# Mutations in a minibinder against immunity protein 8 of a polymorphic toxin system

The target was immunity protein 8 of a polymorphic toxin system, from an unclassified *Microbacterium*; the sequence may be one domain of it.

Target sequence: MKLDSGVITAELRYIYSTDIDVDTYRSPTPDDDGQWIRLIVGPKDALGEESLDVLVCTSHWLAREIRDNGPRLVRHTLLMPEFDIHTAEAILRREVEKATGETWEDVAQSLVQTGYWEFDSYRP

Starting minibinder, 92 residues: DRRERRRRTEKQIKKFLRILRVQARKINRMQRRKRFVNIERLKIQKERLERLIRRIESLKERNPSFAPELEKLIEFARKLLRRIKKLIREVQ

Modelled complex:
């Protein structure tokens, strides 16, 4: 495969969670659930890999989180009426695959808007 | 049935290994660029790794025939946890 067009597109390779098995998980409370999902992304048809963290949750879960732990600035969150990992993956794939650019580094940097990257804060 | 249960366990072991390898690569990148590391994200990764270790231990309890393989995964995860804890101290 020859990739000399000058435009690189992000691809969602797979997802996983450290807390649940995304292939088998069925939420016991679909209207009140929240799970951190790690996205493995890379350039389409090429080598390269980054990982981004996204919170996938319902409004009831988020309301309880805020009640228990106080106010928070909500970022990098997919809010769903009912928790459904397959629907979440499809939505996240669409968002990831909109990212394009001249270099993989530029594309990966733009994906910080979708999910938490380990370097999305600068500490002097 | 026993064959299918064995296949599911082997698949889960491969999934855990993949997760730990990704975490190791993230730790390596953070160690090289400590001044850009988000400390709150690092603390969250520590907590997730602690929960992951408990998941691997639970799988080992349910599947004694895989104990040697699962003990290797647990040791790998514990080494990563020590690296995260050290990195947290260095970044604070």
């Amino acid at each position: 495969m020859k990739l000399d067009s000058g435009v690189i597109t992000a691809e969602l390779r797979y997802i996983y969670s450290t807390d649940i098995d995304v292939d088998t998980y069925r939420s016991p409370t679909p209207d009140d659930d929240g799970q951190w999902i790690r996205l493995i992304v890379g350039p389409k048809d090429a080598l390269g890999e980054e990982s981004l963290d996204v919170l996938v949750c319902t409004s009831h879960w988020l309301a309880r989180e805020i009640r228990d732990n106080g106010p928070r600035l909500v970022r990098h969150t997919l809010l769903m009426p009912e928790f459904d990992i397959h629907t979440a993956e499809a939505i996240l794939r669409r968002e990831v695959e909109k990212a394009t650019g001249e270099t993989w580094e530029d594309v990966a940097q733009s994906l910080v808007q979708t999910g938490y990257w380990e370097f999305d804060s600068y500490r002097p | 049935d026993r064959r299918e249960r064995r296949r599911r366990t082997e698949k889960q072991i491969k999934k855990f290994l993949r997760i730990l390898r990704v975490q190791a690569r993230k730790i390596n990148r953070m160690q090289r660029r400590k001044r850009f590391v988000n400390i709150e994200r690092l603390k969250i990764q520590k907590e997730r790794l602690e929960r992951l270790i408990r998941r691997i231990e639970s799988l080992k309890e349910r599947n004694p025939s895989f104990a040697p393989e699962l003990e290797k995964l647990i040791e790998f995860a514990r080494k990563l946890l020590r690296r995260i804890k050290k990195l947290i101290r260095e970044v604070q």

All structures and binding outcomes described here were computed by models, and none was measured in the laboratory.

## R18P, R29Q and L52I

This round combined R18P and R29Q in helix 1 of the binder with L52I in helix 2. The triple mutant was expected to be a far weaker binder than the starting design, which remained the incumbent. In that design, binder R18 lay against target Y14, R29 paired with E118 and covered F119, and L52 only grazed T18. The model placed none of the three replacements with confidence. Proline disfavors helices, so R18P may have contributed, but the mutations were not separated.

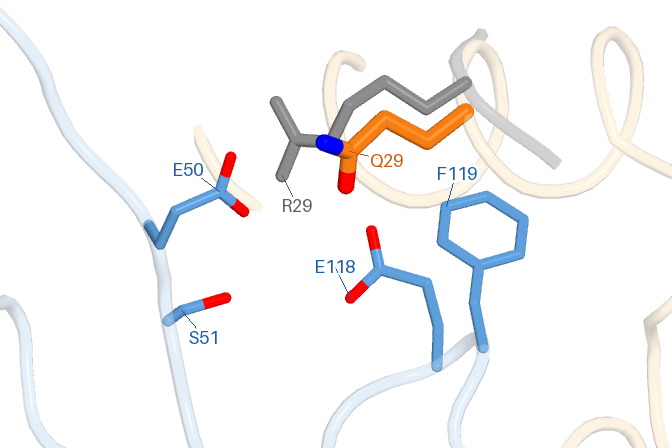
Close-up of R29Q laid onto the earlier design's pose, with target residues E50, S51, E118 and F119; the old side chain is gray, the new one orange and the target blue. These views use one predicted model apiece and draw its polar contacts as dashes; only those that persist from model to model count as bonds in the text.

## F36M

F36M changed a residue in the binder's loop between the helices. It was a better predicted binder than the incumbent and took its place. Binder F36 had rested on target Y122; M36 instead lay against F119 and R123. Nearby, binder R33 gained contact with R123 and a hydrogen bond to the backbone of P124, while Q45 gained one to R38. Methionine is slimmer and more flexible than phenylalanine, which may have let it settle among these residues.

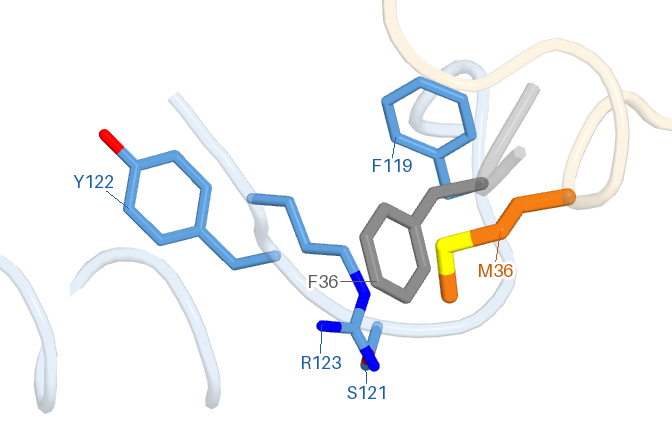
Close-up of F36M with target residues F119, S121, Y122 and R123.

## N38S

N38S, also in the binder's loop, was predicted to be severely damaging, and the M36 design stayed the incumbent. Neither N38 nor S38 held a lasting contact with the target in the models being compared. Binder R55 even gained a hydrogen bond to the backbone of target S17. The contacts therefore do not explain the large drop.

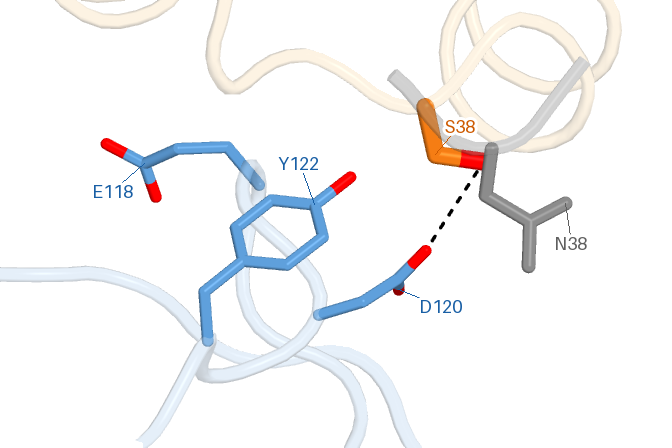
Close-up of N38S with target residues E118, D120 and Y122.

## K26Y, R29N and R48V

Here K26Y and R29N in helix 1 were joined by R48V in helix 2. Together they were predicted to diminish binding greatly, so the incumbent was kept. Binder K26 had paired with target E118 and hydrogen-bonded to S51, though it sat near the like-charged R38. R29 had bridged E50 and E118 and touched W117, F119 and P124; R48 had paired with D53 and covered W36. No replacement had a reliable modelled position. Losing three positive charges beside acidic target residues probably hurt, but the shares cannot be divided.

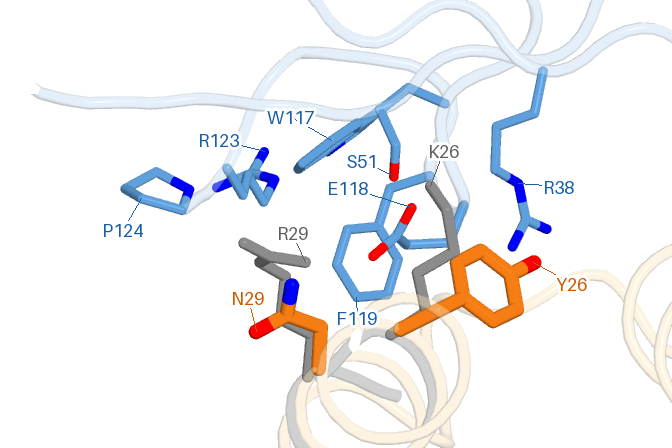
Close-up of K26Y and R29N laid onto the earlier design's pose, with target residues R38, S51, W117, E118, F119, R123 and P124.

## N38Y

N38Y returned to the binder's loop, this time with a large aromatic side chain. Predicted affinity fell steeply, and the incumbent was unchanged. N38 had no stable target contact to lose, and Y38 could not be placed confidently. Its bulk may have been awkward here, but size alone would not account for the similar result with the small S38.

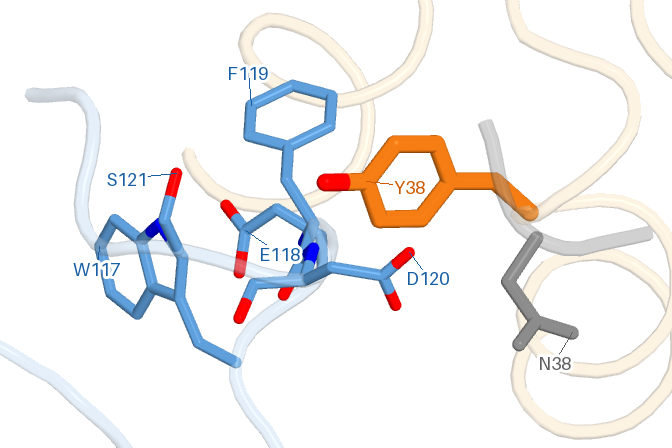
Close-up of N38Y laid onto the earlier design's pose, with target residues W117, E118, F119, D120 and S121.

## K26L, R29Y and R41Y

This round placed K26L and R29Y in helix 1 and R41Y in helix 2. The combination was expected to be a much weaker binder than the incumbent, which was retained. Binder K26 and R29 had both paired with target E118, R29 also with E50, and R41 had lain against Y116. The new side chains had no trustworthy modelled placement. Removing three positive charges near an acidic surface may have been costly, although this round could not show which mutation mattered.

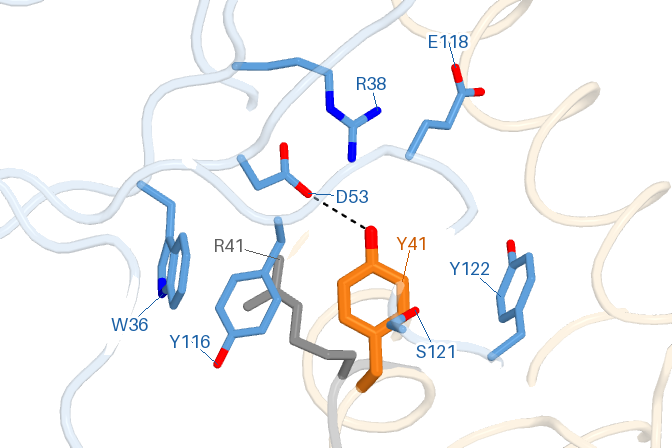
Close-up of R41Y with target residues W36, R38, D53, Y116, E118, S121 and Y122.

## K26H, Q45Y and L52Y

K26H in helix 1 was combined with Q45Y and L52Y in helix 2. The set was predicted to be strongly damaging, and the incumbent stood. Binder K26 had held target E118 and S51, Q45 had hydrogen-bonded to R38 and D53, and L52 had made only slight contact with T18. None of the three new residues was positioned confidently. The two tyrosines were much bulkier than the residues they replaced and may have fitted poorly, but the effects were not isolated.

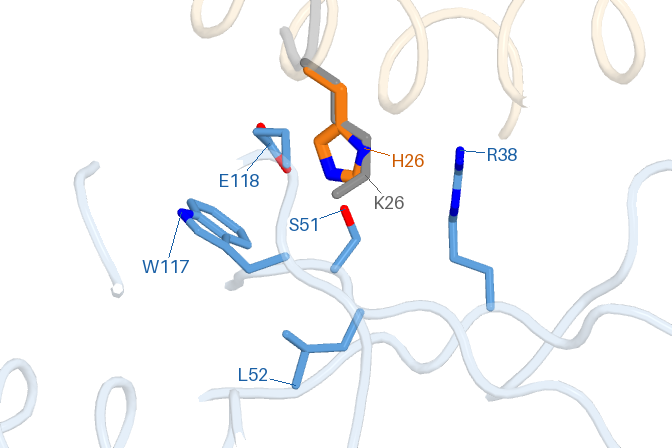
Close-up of K26H laid onto the earlier design's pose, with target residues R38, S51, L52, W117 and E118.

## K26Q

K26Q, tested alone in helix 1, was predicted to be tolerated, with affinity about level with the incumbent's; it was not carried forward. The binder's lysine had paired with target E118, hydrogen-bonded to S51 and sat close to R38. Glutamine kept only a hydrogen bond to R38. Elsewhere, K15 reached D23, V22 met Y14 and R29 touched E49, while R18 left Y14, Q23 lost R38 and R29 lost its pairing with E50. Relief from the like charge of R38 may have offset the lost pairing with E118.

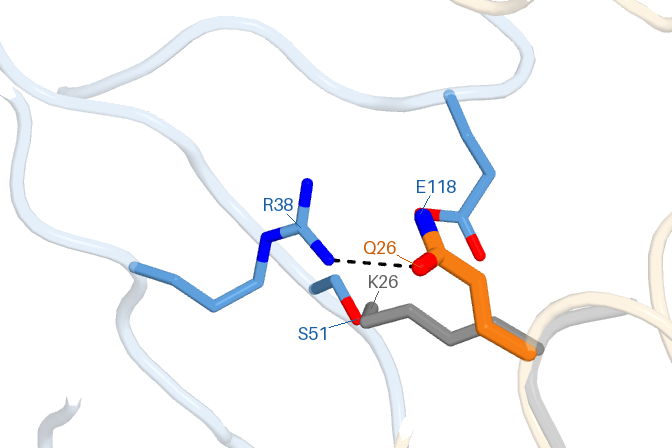
Close-up of K26Q, with the old binder laid onto the new pose and target residues R38, S51 and E118.

## R55N

R55N altered a residue far along helix 2 of the binder. It was expected to be a far weaker binder, leaving the incumbent in place. R55 had hydrogen-bonded to the backbone of target T18 and lain against T18, D19 and I20. N55 had no dependable modelled position. Asparagine is shorter and uncharged, so it probably could not replace that reach.

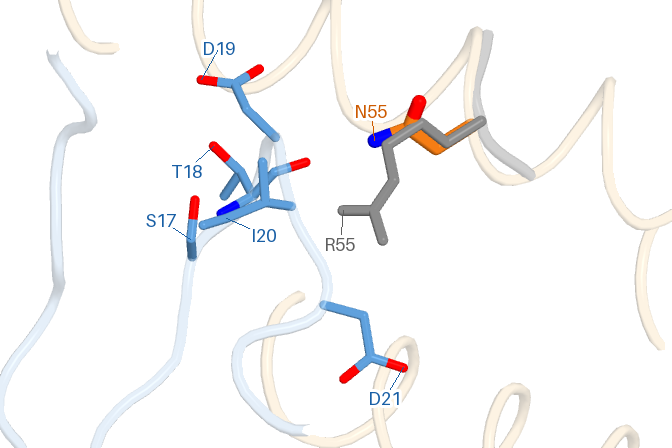
Close-up of R55N laid onto the earlier design's pose, with target residues S17, T18, D19, I20 and D21.

## I19V, Q23I and M30A

All three mutations, I19V, Q23I and M30A, lay in helix 1. Jointly they were predicted to reduce binding sharply, and the incumbent was kept. Binder I19 had packed against target Y16, Q23 had hydrogen-bonded to R38, and M30 had covered E118 and F119. The model gave no firm placement for the replacements. Valine and alanine are smaller than the residues they replaced, so lost packing is a plausible cause, but the contributions remain mixed.

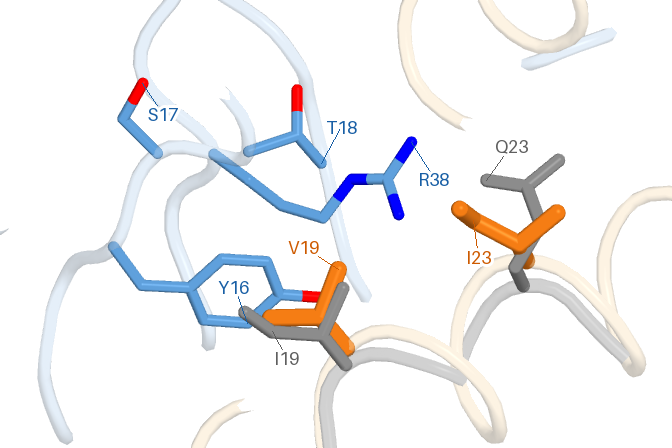
Close-up of I19V and Q23I laid onto the earlier design's pose, with target residues Y16, S17, T18 and R38.

## K11Y

K11Y sat near the start of helix 1 in the binder. Alone, it was predicted to be severely damaging, so the incumbent did not change. K11 had made only fleeting contact with target D23, and Y11 was not confidently placed. Tyrosine gives up a positive charge near an acidic residue, yet so slight a contact hardly explains so large a fall.

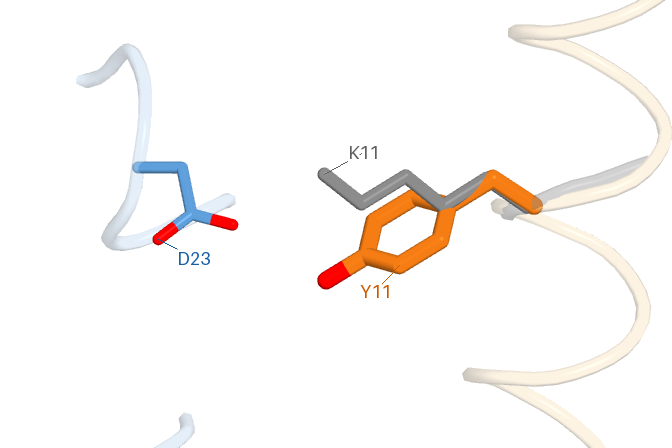
Close-up of K11Y laid onto the earlier design's pose, with target residue D23.

## R25P, M36K and V37W

R25P in helix 1 was paired with two loop mutations, M36K and V37W. The trio was a far poorer predicted binder than the incumbent, which remained. Binder R25 had formed a salt bridge with target E49, M36 had rested on F119 and R123, and V37 had just met F119. None of the new side chains settled into a reliable modelled pose. K36 would bring positive charge toward R123, a possible penalty, though the other mutations may have mattered as much.

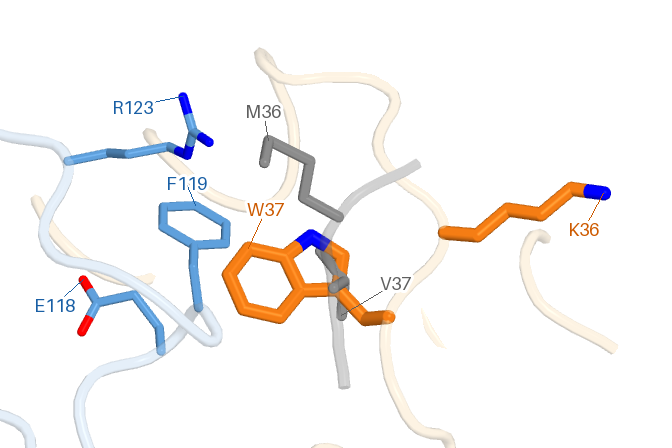
Close-up of M36K and V37W laid onto the earlier design's pose, with target residues E118, F119 and R123.

## N38Q

N38Q kept the amide group of the binder's loop residue but lengthened the side chain. It was expected to bind much more weakly, and the incumbent survived. As before, N38 had no persistent target contact, and Q38 lacked a confident position. An amide was evidently not sufficient in the model, but the contacts do not show why.

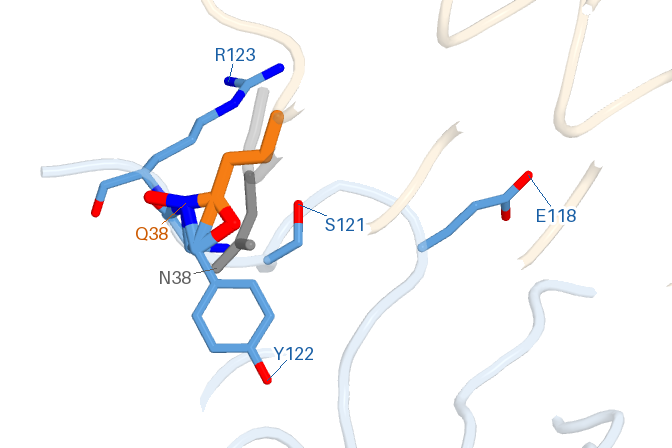
Close-up of N38Q with target residues E118, S121, Y122 and R123.

## K26L

K26L, now on its own in helix 1, was predicted to be advantageous and became the incumbent. The binder's lysine gave up its pairing with target E118, its hydrogen bonds to S51 and its place near R38; L26 simply lay against E118. Around it, K15 met D21, V22 met Y14 and Q23 hydrogen-bonded to Y16, while R18 lost Y14, R29 lost E50 and R33 lost R123. Since K26Q also removed the charge without a gain, leucine's nonpolar character may be what helped. The drop seen with K26L, R29Y and R41Y together thus cannot be blamed on K26L alone.

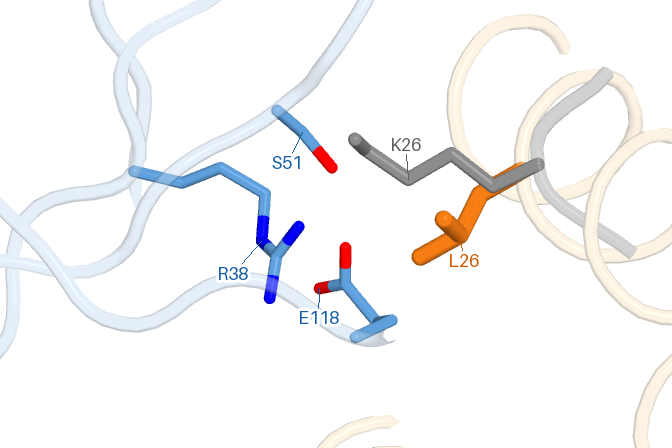
Close-up of K26L, with the old binder laid onto the new pose and target residues R38, S51 and E118.

## R48G

R48G removed a whole side chain from helix 2. Predicted affinity barely moved, and the incumbent was kept. Binder R48 had covered target T18 and W36 and paired with D53, but also sat near R38. G48 retained only a hydrogen bond from its own backbone to T18. N38 gained contact with F119 and the backbone of W117, L26 shifted from E118 to S51, V22 left Y14 and R29 left E49. Losing the D53 pairing may have been balanced by relief from R38.

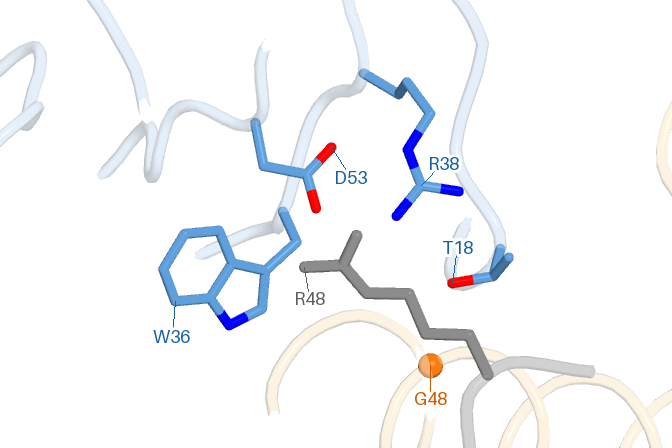
Close-up of R48G with target residues T18, W36, R38 and D53.

## V22I, Q23E and Q45E

V22I and Q23E in helix 1 accompanied Q45E in helix 2. Together they were predicted to boost binding, and the triple mutant became the incumbent. Binder I22 kept its predecessor's contacts with target Y14, Y16 and I40. E23 kept Y16 and added a salt bridge with R38; E45 also paired with R38, though near the like-charged D53. R18 regained Y14, R25 packed against E49 and M36 met W117, whereas hydrogen bonds from R25 to Y14 and from M36 and N38 to D120 were lost. Negative charge facing R38 probably helped, but no single mutation can be credited.

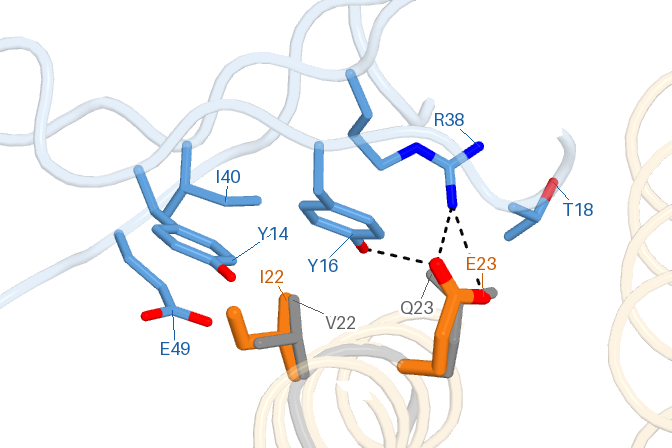
Close-up of V22I and Q23E with target residues Y14, Y16, T18, R38, I40 and E49.

## The final design

That last incumbent was the overall best. It carried V22I, Q23E, K26L, F36M and Q45E, and was expected to be a far stronger binder than the starting design.

Final sequence: DRRERRRRTEKQIKKFLRILRIEARLINRMQRRKRMVNIERLKIEKERLERLIRRIESLKERNPSFAPELEKLIEFARKLLRRIKKLIREVQ

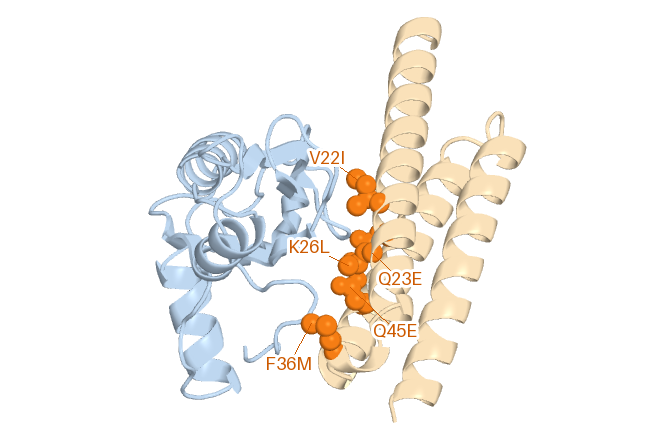
The whole final complex, with the target pale blue, the binder pale orange and the side chains that differ from the start shown as orange spheres.

## What this target wants from a binder

The predictions favor positive side chains facing the target's acidic residues. In the final model, binder K15 pairs with D21 and D23, R25 and R29 with E49, R29 also with E118, R41 and R48 with D53, and R51 with D19. R55 needs its length: shortening it to asparagine was severely damaging in the model. R48 is less critical, since glycine was tolerated. At 29, every replacement came in a losing combination, so keeping arginine is sensible but unproven.

Around target R38, the predictions favor negative or nonpolar side chains over more positive charge. E23 and E45 pair with it, though their benefit was seen only together with V22I. At 26, leucine was better than lysine, while glutamine merely matched it.

Nonpolar side chains suit the target's aromatic patches: I19 and I22 against Y16, M36 against W117 and F119, and V37 against F119. Methionine was preferred to phenylalanine at 36.

N38 is best left alone, because serine, tyrosine and glutamine were each predicted to be severely damaging, for reasons the contacts do not reveal. K11 also warrants caution after the poor result with tyrosine. Proline within helix 1 is best avoided on general grounds; both variants containing it fared badly, but never with proline as the only change.